A lone tryptophan, on a strand near the C-terminus, is the most distinctive residue of this site on the DUF503 domain-containing protein from Lactobacillales. Beside that strand runs a helix rich in acidic side chains.

Target sequence: MILLGLEITFTFASDSLKDKRRILQSMMKKVSAKYGVSVAETGDQDVINQAILGMGIVSNSYGFAEKMLNQAVDFCEANYPIEVIQQDWYE

Starting minibinder, 91 residues: MLSIEEKEELVDKLIAADKRFQELQKKKGFKDPETKKAMLELTKARRNVRVEIGSDALDIFYDYMGGDEEAYEEGKRKMKELARKQEAANQ

In silico complex, binder last:
Amino acid sequence: MILLGLEITFTFASDSLKDKRRILQSMMKKVSAKYGVSVAETGDQDVINQAILGMGIVSNSYGFAEKMLNQAVDFCEANYPIEVIQQDWYE
Amino acid sequence: MLSIEEKEELVDKLIAADKRFQELQKKKGFKDPETKKAMLELTKARRNVRVEIGSDALDIFYDYMGGDEEAYEEGKRKMKELARKQEAANQ
Repeated sequence: MILLGLEITFTFASDSLKDKRRILQSMMKKVSAKYGVSVAETGDQDVINQAILGMGIVSNSYGFAEKMLNQAVDFCEANYPIEVIQQDWYE
Repeated sequence: MLSIEEKEELVDKLIAADKRFQELQKKKGFKDPETKKAMLELTKARRNVRVEIGSDALDIFYDYMGGDEEAYEEGKRKMKELARKQEAANQ
């Protein structure tokens, strides 16, 4: 059994915590649905222009798990006004 | 805006970044500072290919990532072929 986690720190353009919350809720919902990952905000909840998002996946293939988590990151950057500045992996 | 030669260089850089990350991850693991740096560079390289060539190029990359040398050469060739077809279609 492979259990792989990824925590990303990213910046985004946001004028308020309300706007940030709306962006994150949309992002987390779509990432979970599209890539089959468990996702939650894991830090910087009270910071307007930065967030930390944790993602996890269970698989029988390390390569597949790595692919899905990286595709989730690419999806977020492609569809939301964010830039990933740090990544932390957990196994 | 980038020339075809510059786009092909981005493909080369993406492949090199994945090779570097995969090597470091196997030798040193995810928590090593060099591995973390290589992962961020890989994310930047994927971003550049997505922005300048398109998401279809990343779909190809993900079919070949983490493979052997033959797989990397085939992935590189296919991504460059995609970029060339786009350039021809824009003429």

At the outset, binder F30 and M39 lay against the tryptophan, W89. The binder's second helix followed the target strand and presented R46, R47 and R50 to target D74 and E77, while its first and third helices also met the acidic helix. Each step altered the running best, initially this design. All structures and binding outcomes described here were predicted by computation, and none was measured.

## Step 1: R46→Y

The predicted verdict on R46→Y was greatly reduced binding. In the binder's second helix, R46 had rested against target N70 and D74, forming a salt bridge with the latter. The variant could not be placed reliably on the target, but a neutral, rigid ring was presumably a poor substitute beside the aspartate. The starting design was retained.

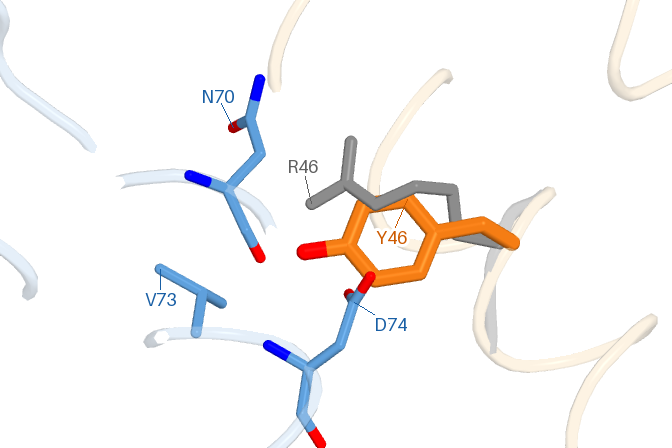
R46→Y overlaid on the earlier pose, with the old side chain gray, the new one orange, and target N70, V73 and D74 blue. Only one of the repeated predictions is pictured each time, with dashes for its possible hydrogen bonds; the description keeps to bonds found in a majority of the models.

## Step 2: M39→L

Modelled affinity for M39→L was classed as compromised. Leucine touched target Q87 and W89 from the second helix just as methionine had, so the contacts did not explain the loss. The change was dropped.

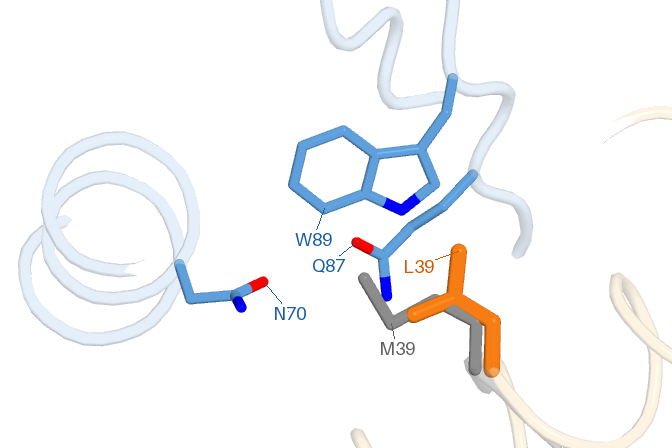
M39→L beside target N70, Q87 and W89.

## Step 3: T43→Y + Y62→T

In the modelled complex, T43→Y + Y62→T was strongly affinity-reducing. Binder T43, in the second helix, had hydrogen-bonded to target Q87. Binder Y62, in the third, had covered target K67, N70 and Q71 and hydrogen-bonded to D74 and the N70 backbone. No dependable arrangement emerged for the variant, which was discarded. Crowding at 43, loss of the ring at 62, or both could have been responsible.

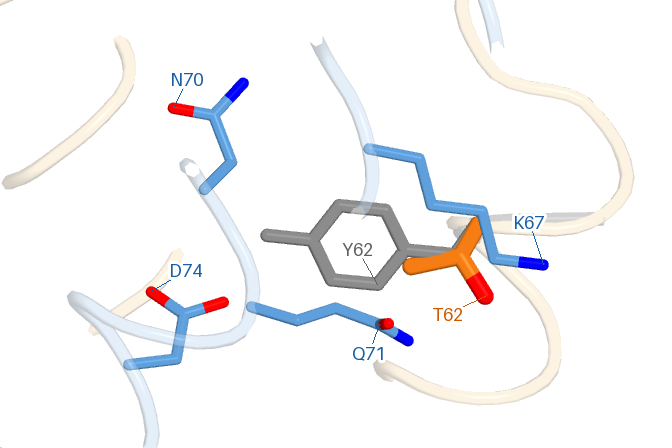
Y62→T overlaid on the earlier pose, with target K67, N70, Q71 and D74.

## Step 4: Q25→R

Q25→R was predicted to leave the binder better able to bind. The glutamine, in the first helix, had only grazed target Y62, whereas arginine lay against the ring and hydrogen-bonded to it. Binder K31 also gained contact with target Y90. Longer reach and a positive charge near an acidic surface plausibly helped, and this variant became the running best.

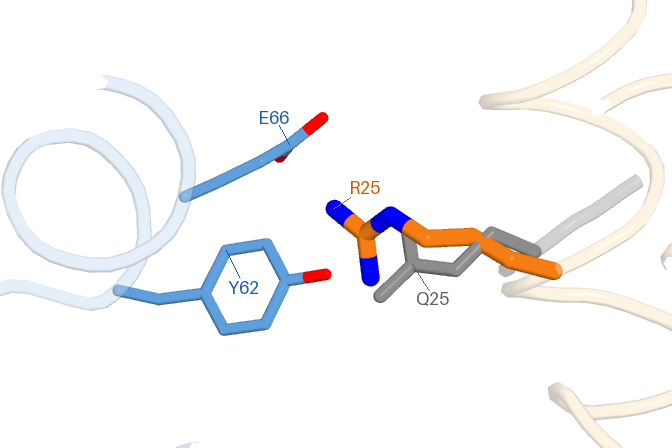
Q25→R with target Y62 and E66.

## Step 5: R84→K

The computed verdict on R84→K was essentially unchanged binding. Neither side chain made lasting contact with the target from this position in the binder's fourth helix, which probably accounted for the indifference. Arginine was kept.

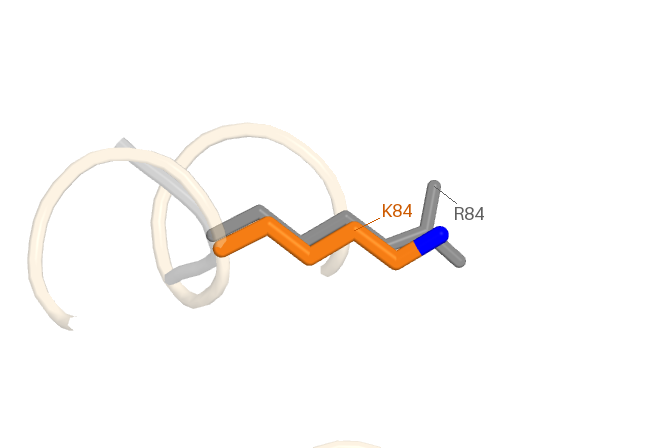
R84→K, with no target residue near enough to be drawn.

## Step 6: F30→R

Predicted affinity for F30→R was severely compromised. From the loop after the binder's first helix, F30 had nestled among target L4, Y62, W89 and E91. Arginine still touched W89 and formed salt bridges with target E66 and E91, but gave up L4 and Y62. Binder R25 lost its hydrogen bond to target Y62, and binder D18 no longer sat near the like-charged target E66. Despite the better charge pairing, this partly hydrophobic patch seemed to prefer a nonpolar side chain. The change was rejected.

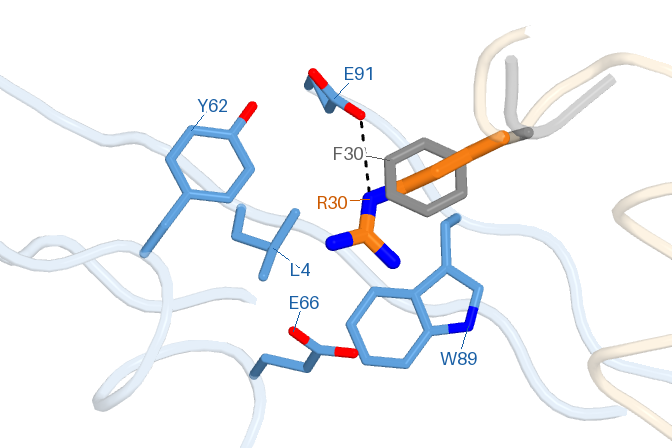
F30→R among target L4, Y62, E66, W89 and E91.

## Step 7: Q22→R + F30→V

For the binder in the predicted complex, Q22→R + F30→V was affinity-enhancing. In the first helix, R22 replaced a hydrogen bond to target E66 with a salt bridge. Binder R25 now paired with E66 too, and binder D18 was no longer close to that acid. The smaller V30 kept nonpolar contact with target W89 and E91 while releasing L4 and Y62. Better charge matching around E66 was a plausible cause, although neither change was tested alone. Both entered the running best.

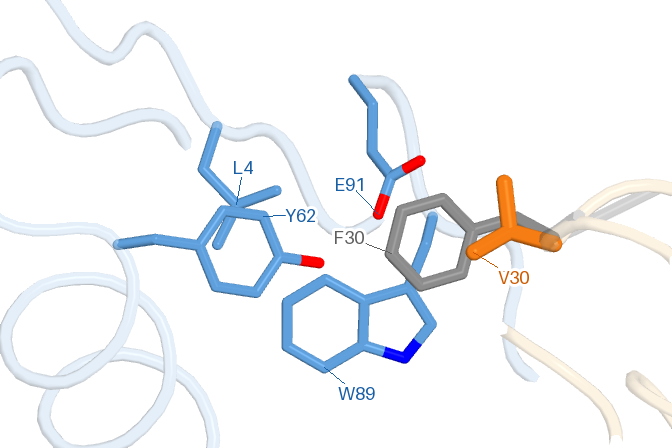
F30→V with target L4, Y62, W89 and E91.

## Step 8: M39→S

M39→S was computed to leave the binder far better able to bind. Where methionine had simply leaned on target Q87 and W89, serine hydrogen-bonded to both. Binder F21 also came to rest on W89, and binder L40 on target V84. Taken with the leucine result, this suggested that the position suited a small hydroxyl group, able to engage polar atoms and let neighbouring side chains settle closer. The change was carried forward.

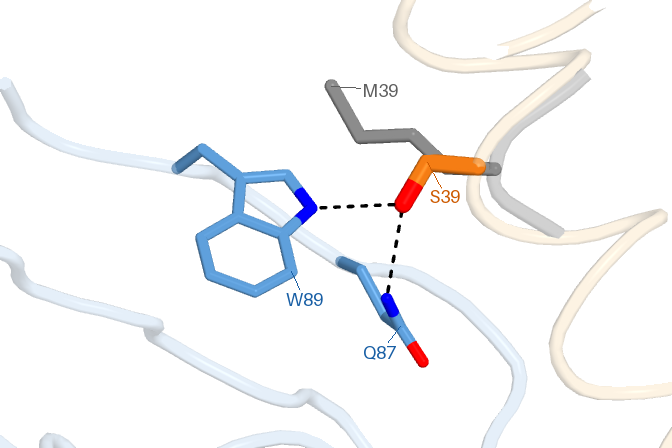
M39→S facing target Q87 and W89.

## Step 9: R22→K

For R22→K, the predicted verdict was roughly unchanged binding. Lysine preserved the salt bridge to target E66, suggesting that either positive side chain would serve. Binder R25 lost its hydrogen bond to target Y62 at no evident cost, so that bond appeared dispensable here. The running best kept R22.

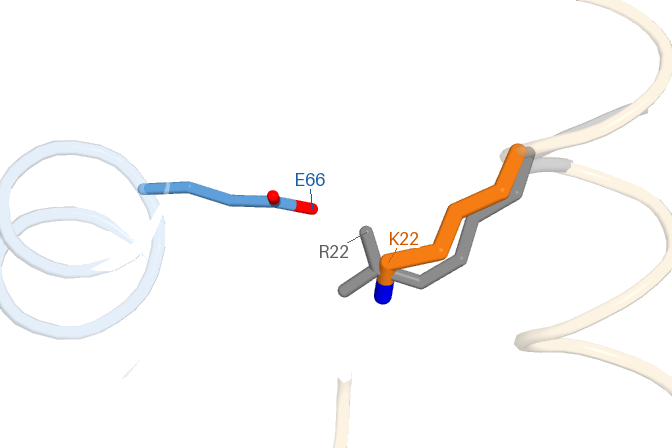
R22→K opposite target E66.

## Step 10: L40→E

Computed affinity for L40→E was classed as largely unaltered. Leucine, in the second helix, had lain on target V84 and I85. Glutamate instead met Q86 and Q87 and hydrogen-bonded to the Q87 backbone, as binder K36 now did too. These polar contacts may have offset the lost hydrophobic ones. The change was not adopted.

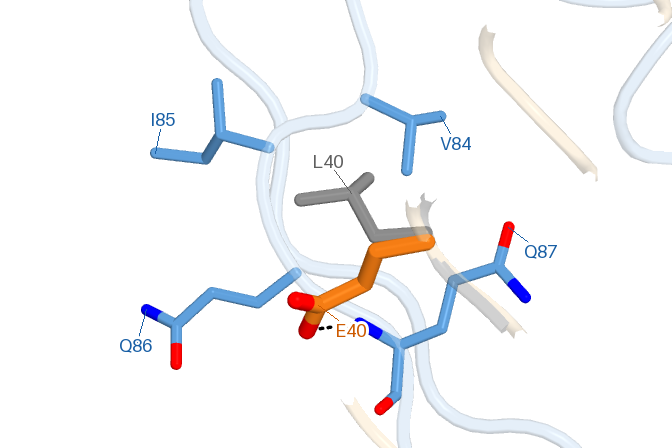
L40→E along target V84, I85, Q86 and Q87.

## Step 11: R22→L + R25→N

Within the modelled complex, R22→L + R25→N was affinity-reducing. Both binder arginines had formed salt bridges with target E66. Leucine scarcely reached that acid, and asparagine kept only a hydrogen bond to target Y62, no longer lying against it. Leaving E66 without these positive partners was a likely cause, though the loss could not be divided between the changes. Both arginines stayed.

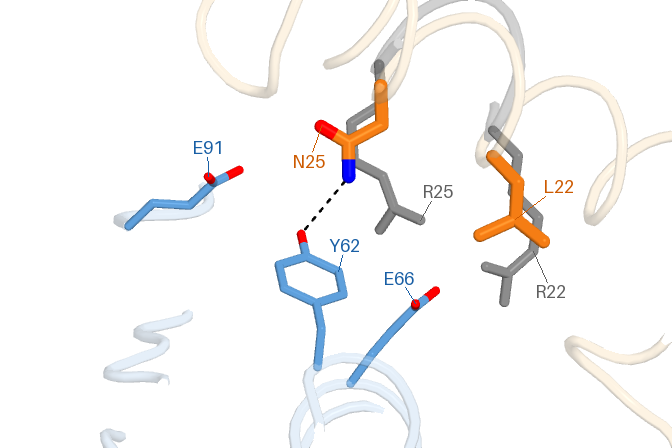
R22→L + R25→N near target Y62, E66 and E91.

## Step 12: R50→M

R50→M was expected to leave the binder about as able to bind as before. In the second helix, R50 had touched target E77 and A78 and formed a salt bridge with E77. Methionine lost the bridge but kept both contacts and added target D74, while binder R47 lost a hydrogen bond to the target V84 backbone. Packing by a long neutral chain apparently sufficed here. The running best stood.

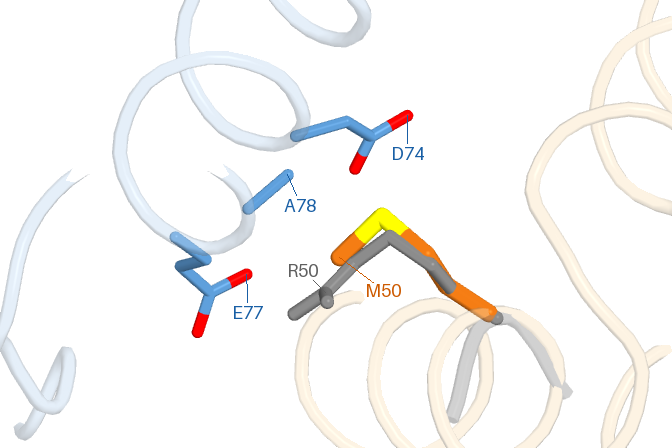
R50→M against target D74, E77 and A78.

## Step 13: D63→E

The modelled verdict on D63→E was little change in binding. Aspartate, in the binder's third helix, had only brushed target K67, and glutamate found no stable partner, so the position seemed peripheral. D63 remained.

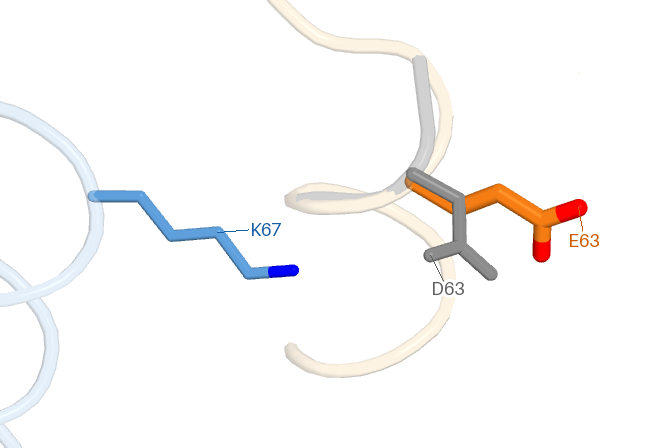
D63→E near target K67.

## Step 14: R25→M

Predicted affinity for R25→M was compromised. Methionine still lay on target Y62 but made neither the hydrogen bond to it nor the salt bridge to target E66, and binder D18 again sat close to that acid. This single change suggested that packing alone was insufficient at 25 and that the positive charge mattered. It was set aside.

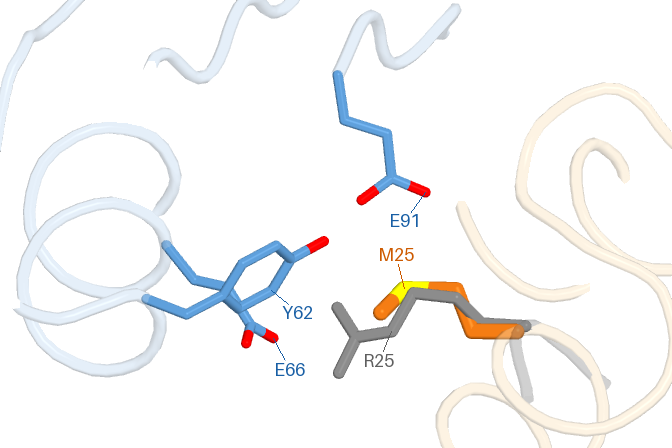
R25→M with target Y62, E66 and E91.

## Step 15: R50→E

In the computed complex, R50→E was an affinity-reducing change. Glutamate lost the salt bridge to target E77 and made only glancing contact with D74 and A78. Binder R47 gave up its own bridge to E77 and its bond to the target V84 backbone, bonding to the E77 backbone instead, while binder T43 gained packing against target Q87. Since neutral methionine had been tolerated, repulsion from the acidic helix was the likelier explanation. R50 was retained.

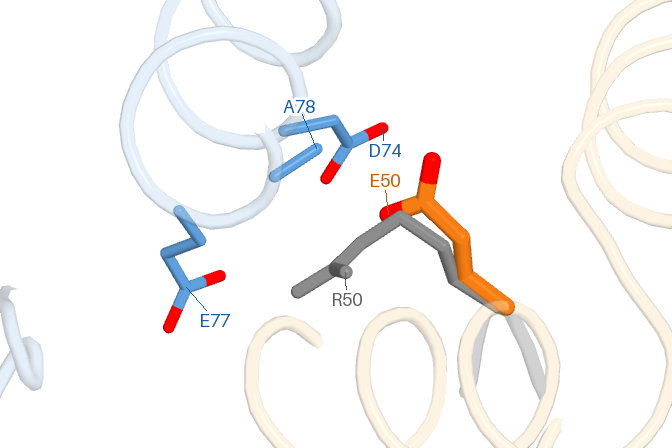
R50→E beside target D74, E77 and A78.

## Step 16: D63→Q

D63→Q was predicted to leave the binder about equally able to bind. The faint contact with target K67 disappeared, as it had with glutamate, implying that the charge at this position contributed little. The change was not kept.

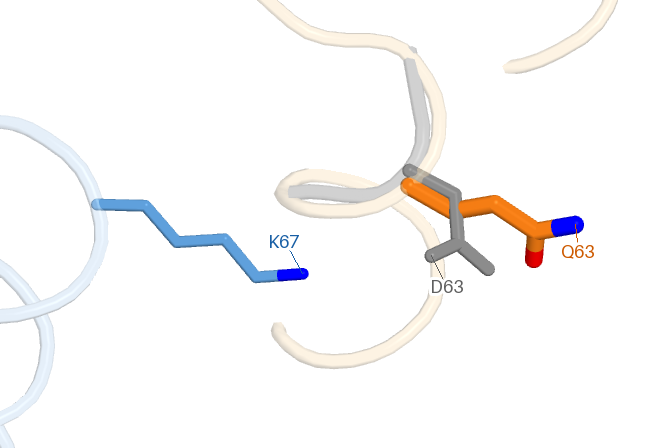
D63→Q near target K67.

## Step 17: Y62→R

The predicted verdict on binder Y62→R was sharply reduced binding. Tyrosine had spanned target K67, N70 and Q71 and hydrogen-bonded to D74. Arginine formed a salt bridge with D74 but packed only against Q71, and binder R50 lost its bridge to target E77. An extra charge pair apparently could not replace a broad ring lying across the helix, and tyrosine stayed.

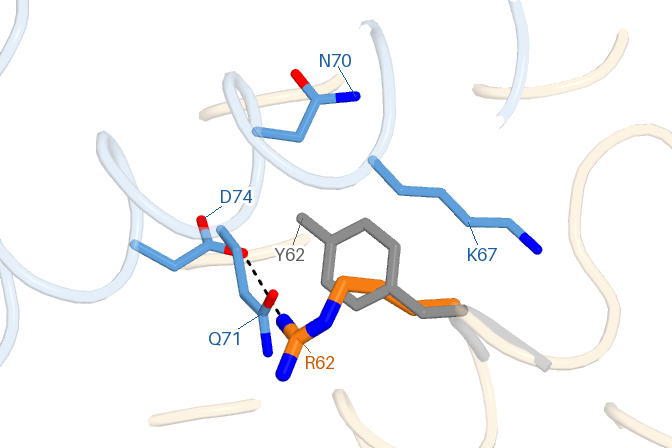
Binder Y62→R with target K67, N70, Q71 and D74.

## Step 18: L40→I

Modelled affinity for L40→I was effectively unaltered. Isoleucine maintained the contacts with target V84 and I85 and added Q86. Together with the glutamate result, this pointed to a permissive position along the strand. The running best kept leucine.

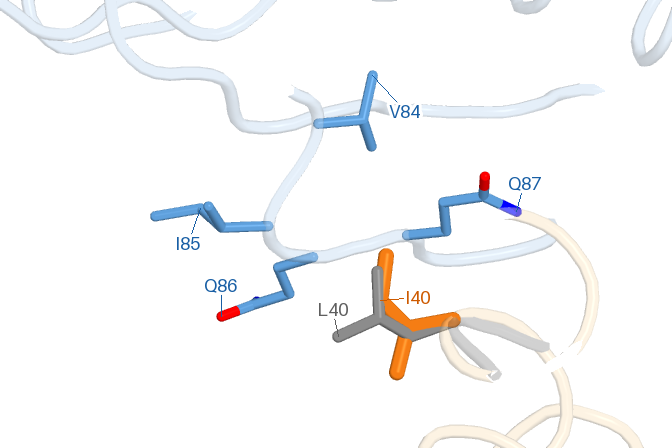
L40→I along target V84, I85, Q86 and Q87.

## Step 19: V30→F + K36→S

For the binder in complex with the target, V30→F + K36→S was predicted to reduce affinity. The restored phenylalanine added target L4 and Y90 to valine's contacts with W89 and E91. Serine, in the second helix, lost lysine's salt bridge to target D88 and only skimmed Q87 and D88. Binder K31 also lost its hydrogen bond to the W89 backbone, and binder R50 its bridge to target E77. The polar losses may have outweighed the added packing, but neither change could be blamed alone, and neither was kept.

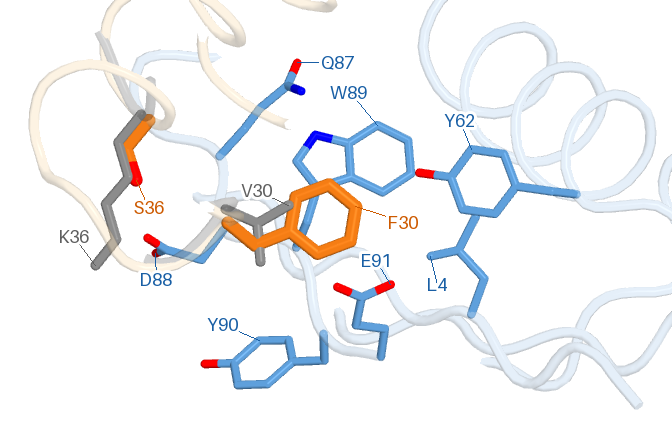
V30→F + K36→S with target L4, Y62, Q87, D88, W89, Y90 and E91.

## The resulting interface

The best design overall carried Q22→R + Q25→R + F30→V + M39→S. It was predicted to bind far better than the starting design, with a confidently modelled interface.

Final sequence: MLSIEEKEELVDKLIAADKRFRELRKKKGVKDPETKKASLELTKARRNVRVEIGSDALDIFYDYMGGDEEAYEEGKRKMKELARKQEAANQ

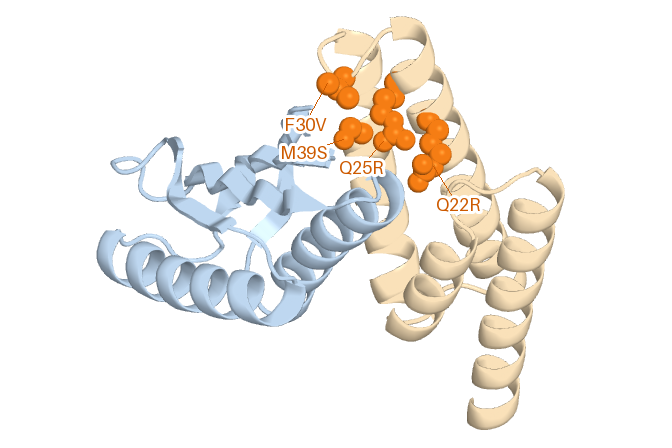
The whole final complex, with the target pale blue, the binder pale orange, and side chains that differ from the start as orange spheres.

Along the target's acidic helix, the predictions favoured positive binder side chains: arginine or lysine at 22 and arginine at 25 for target E66, and arginine at 46 for target D74. They also favoured binder Y62 lying across that helix. Binder R47 and R50 paired with target E77, although a long neutral side chain served about as well at 50.

Along the strand, the clearest preference was for serine at binder position 39, hydrogen-bonded to target Q87 and W89. The best design combined it with a nonpolar residue at 30, K36 opposite target D88 and T43 opposite target Q87, though the last two were never varied alone. Binder positions 40, 63 and 84 tolerated the changes tried.

The predictions argued against bulky hydrophobic residues at 39, removing the positive charge at 25 or 46, and placing an acid at 50. They also argued against arginine at binder positions 30 and 62, where even this acidic site appeared to favour packing over additional salt bridges.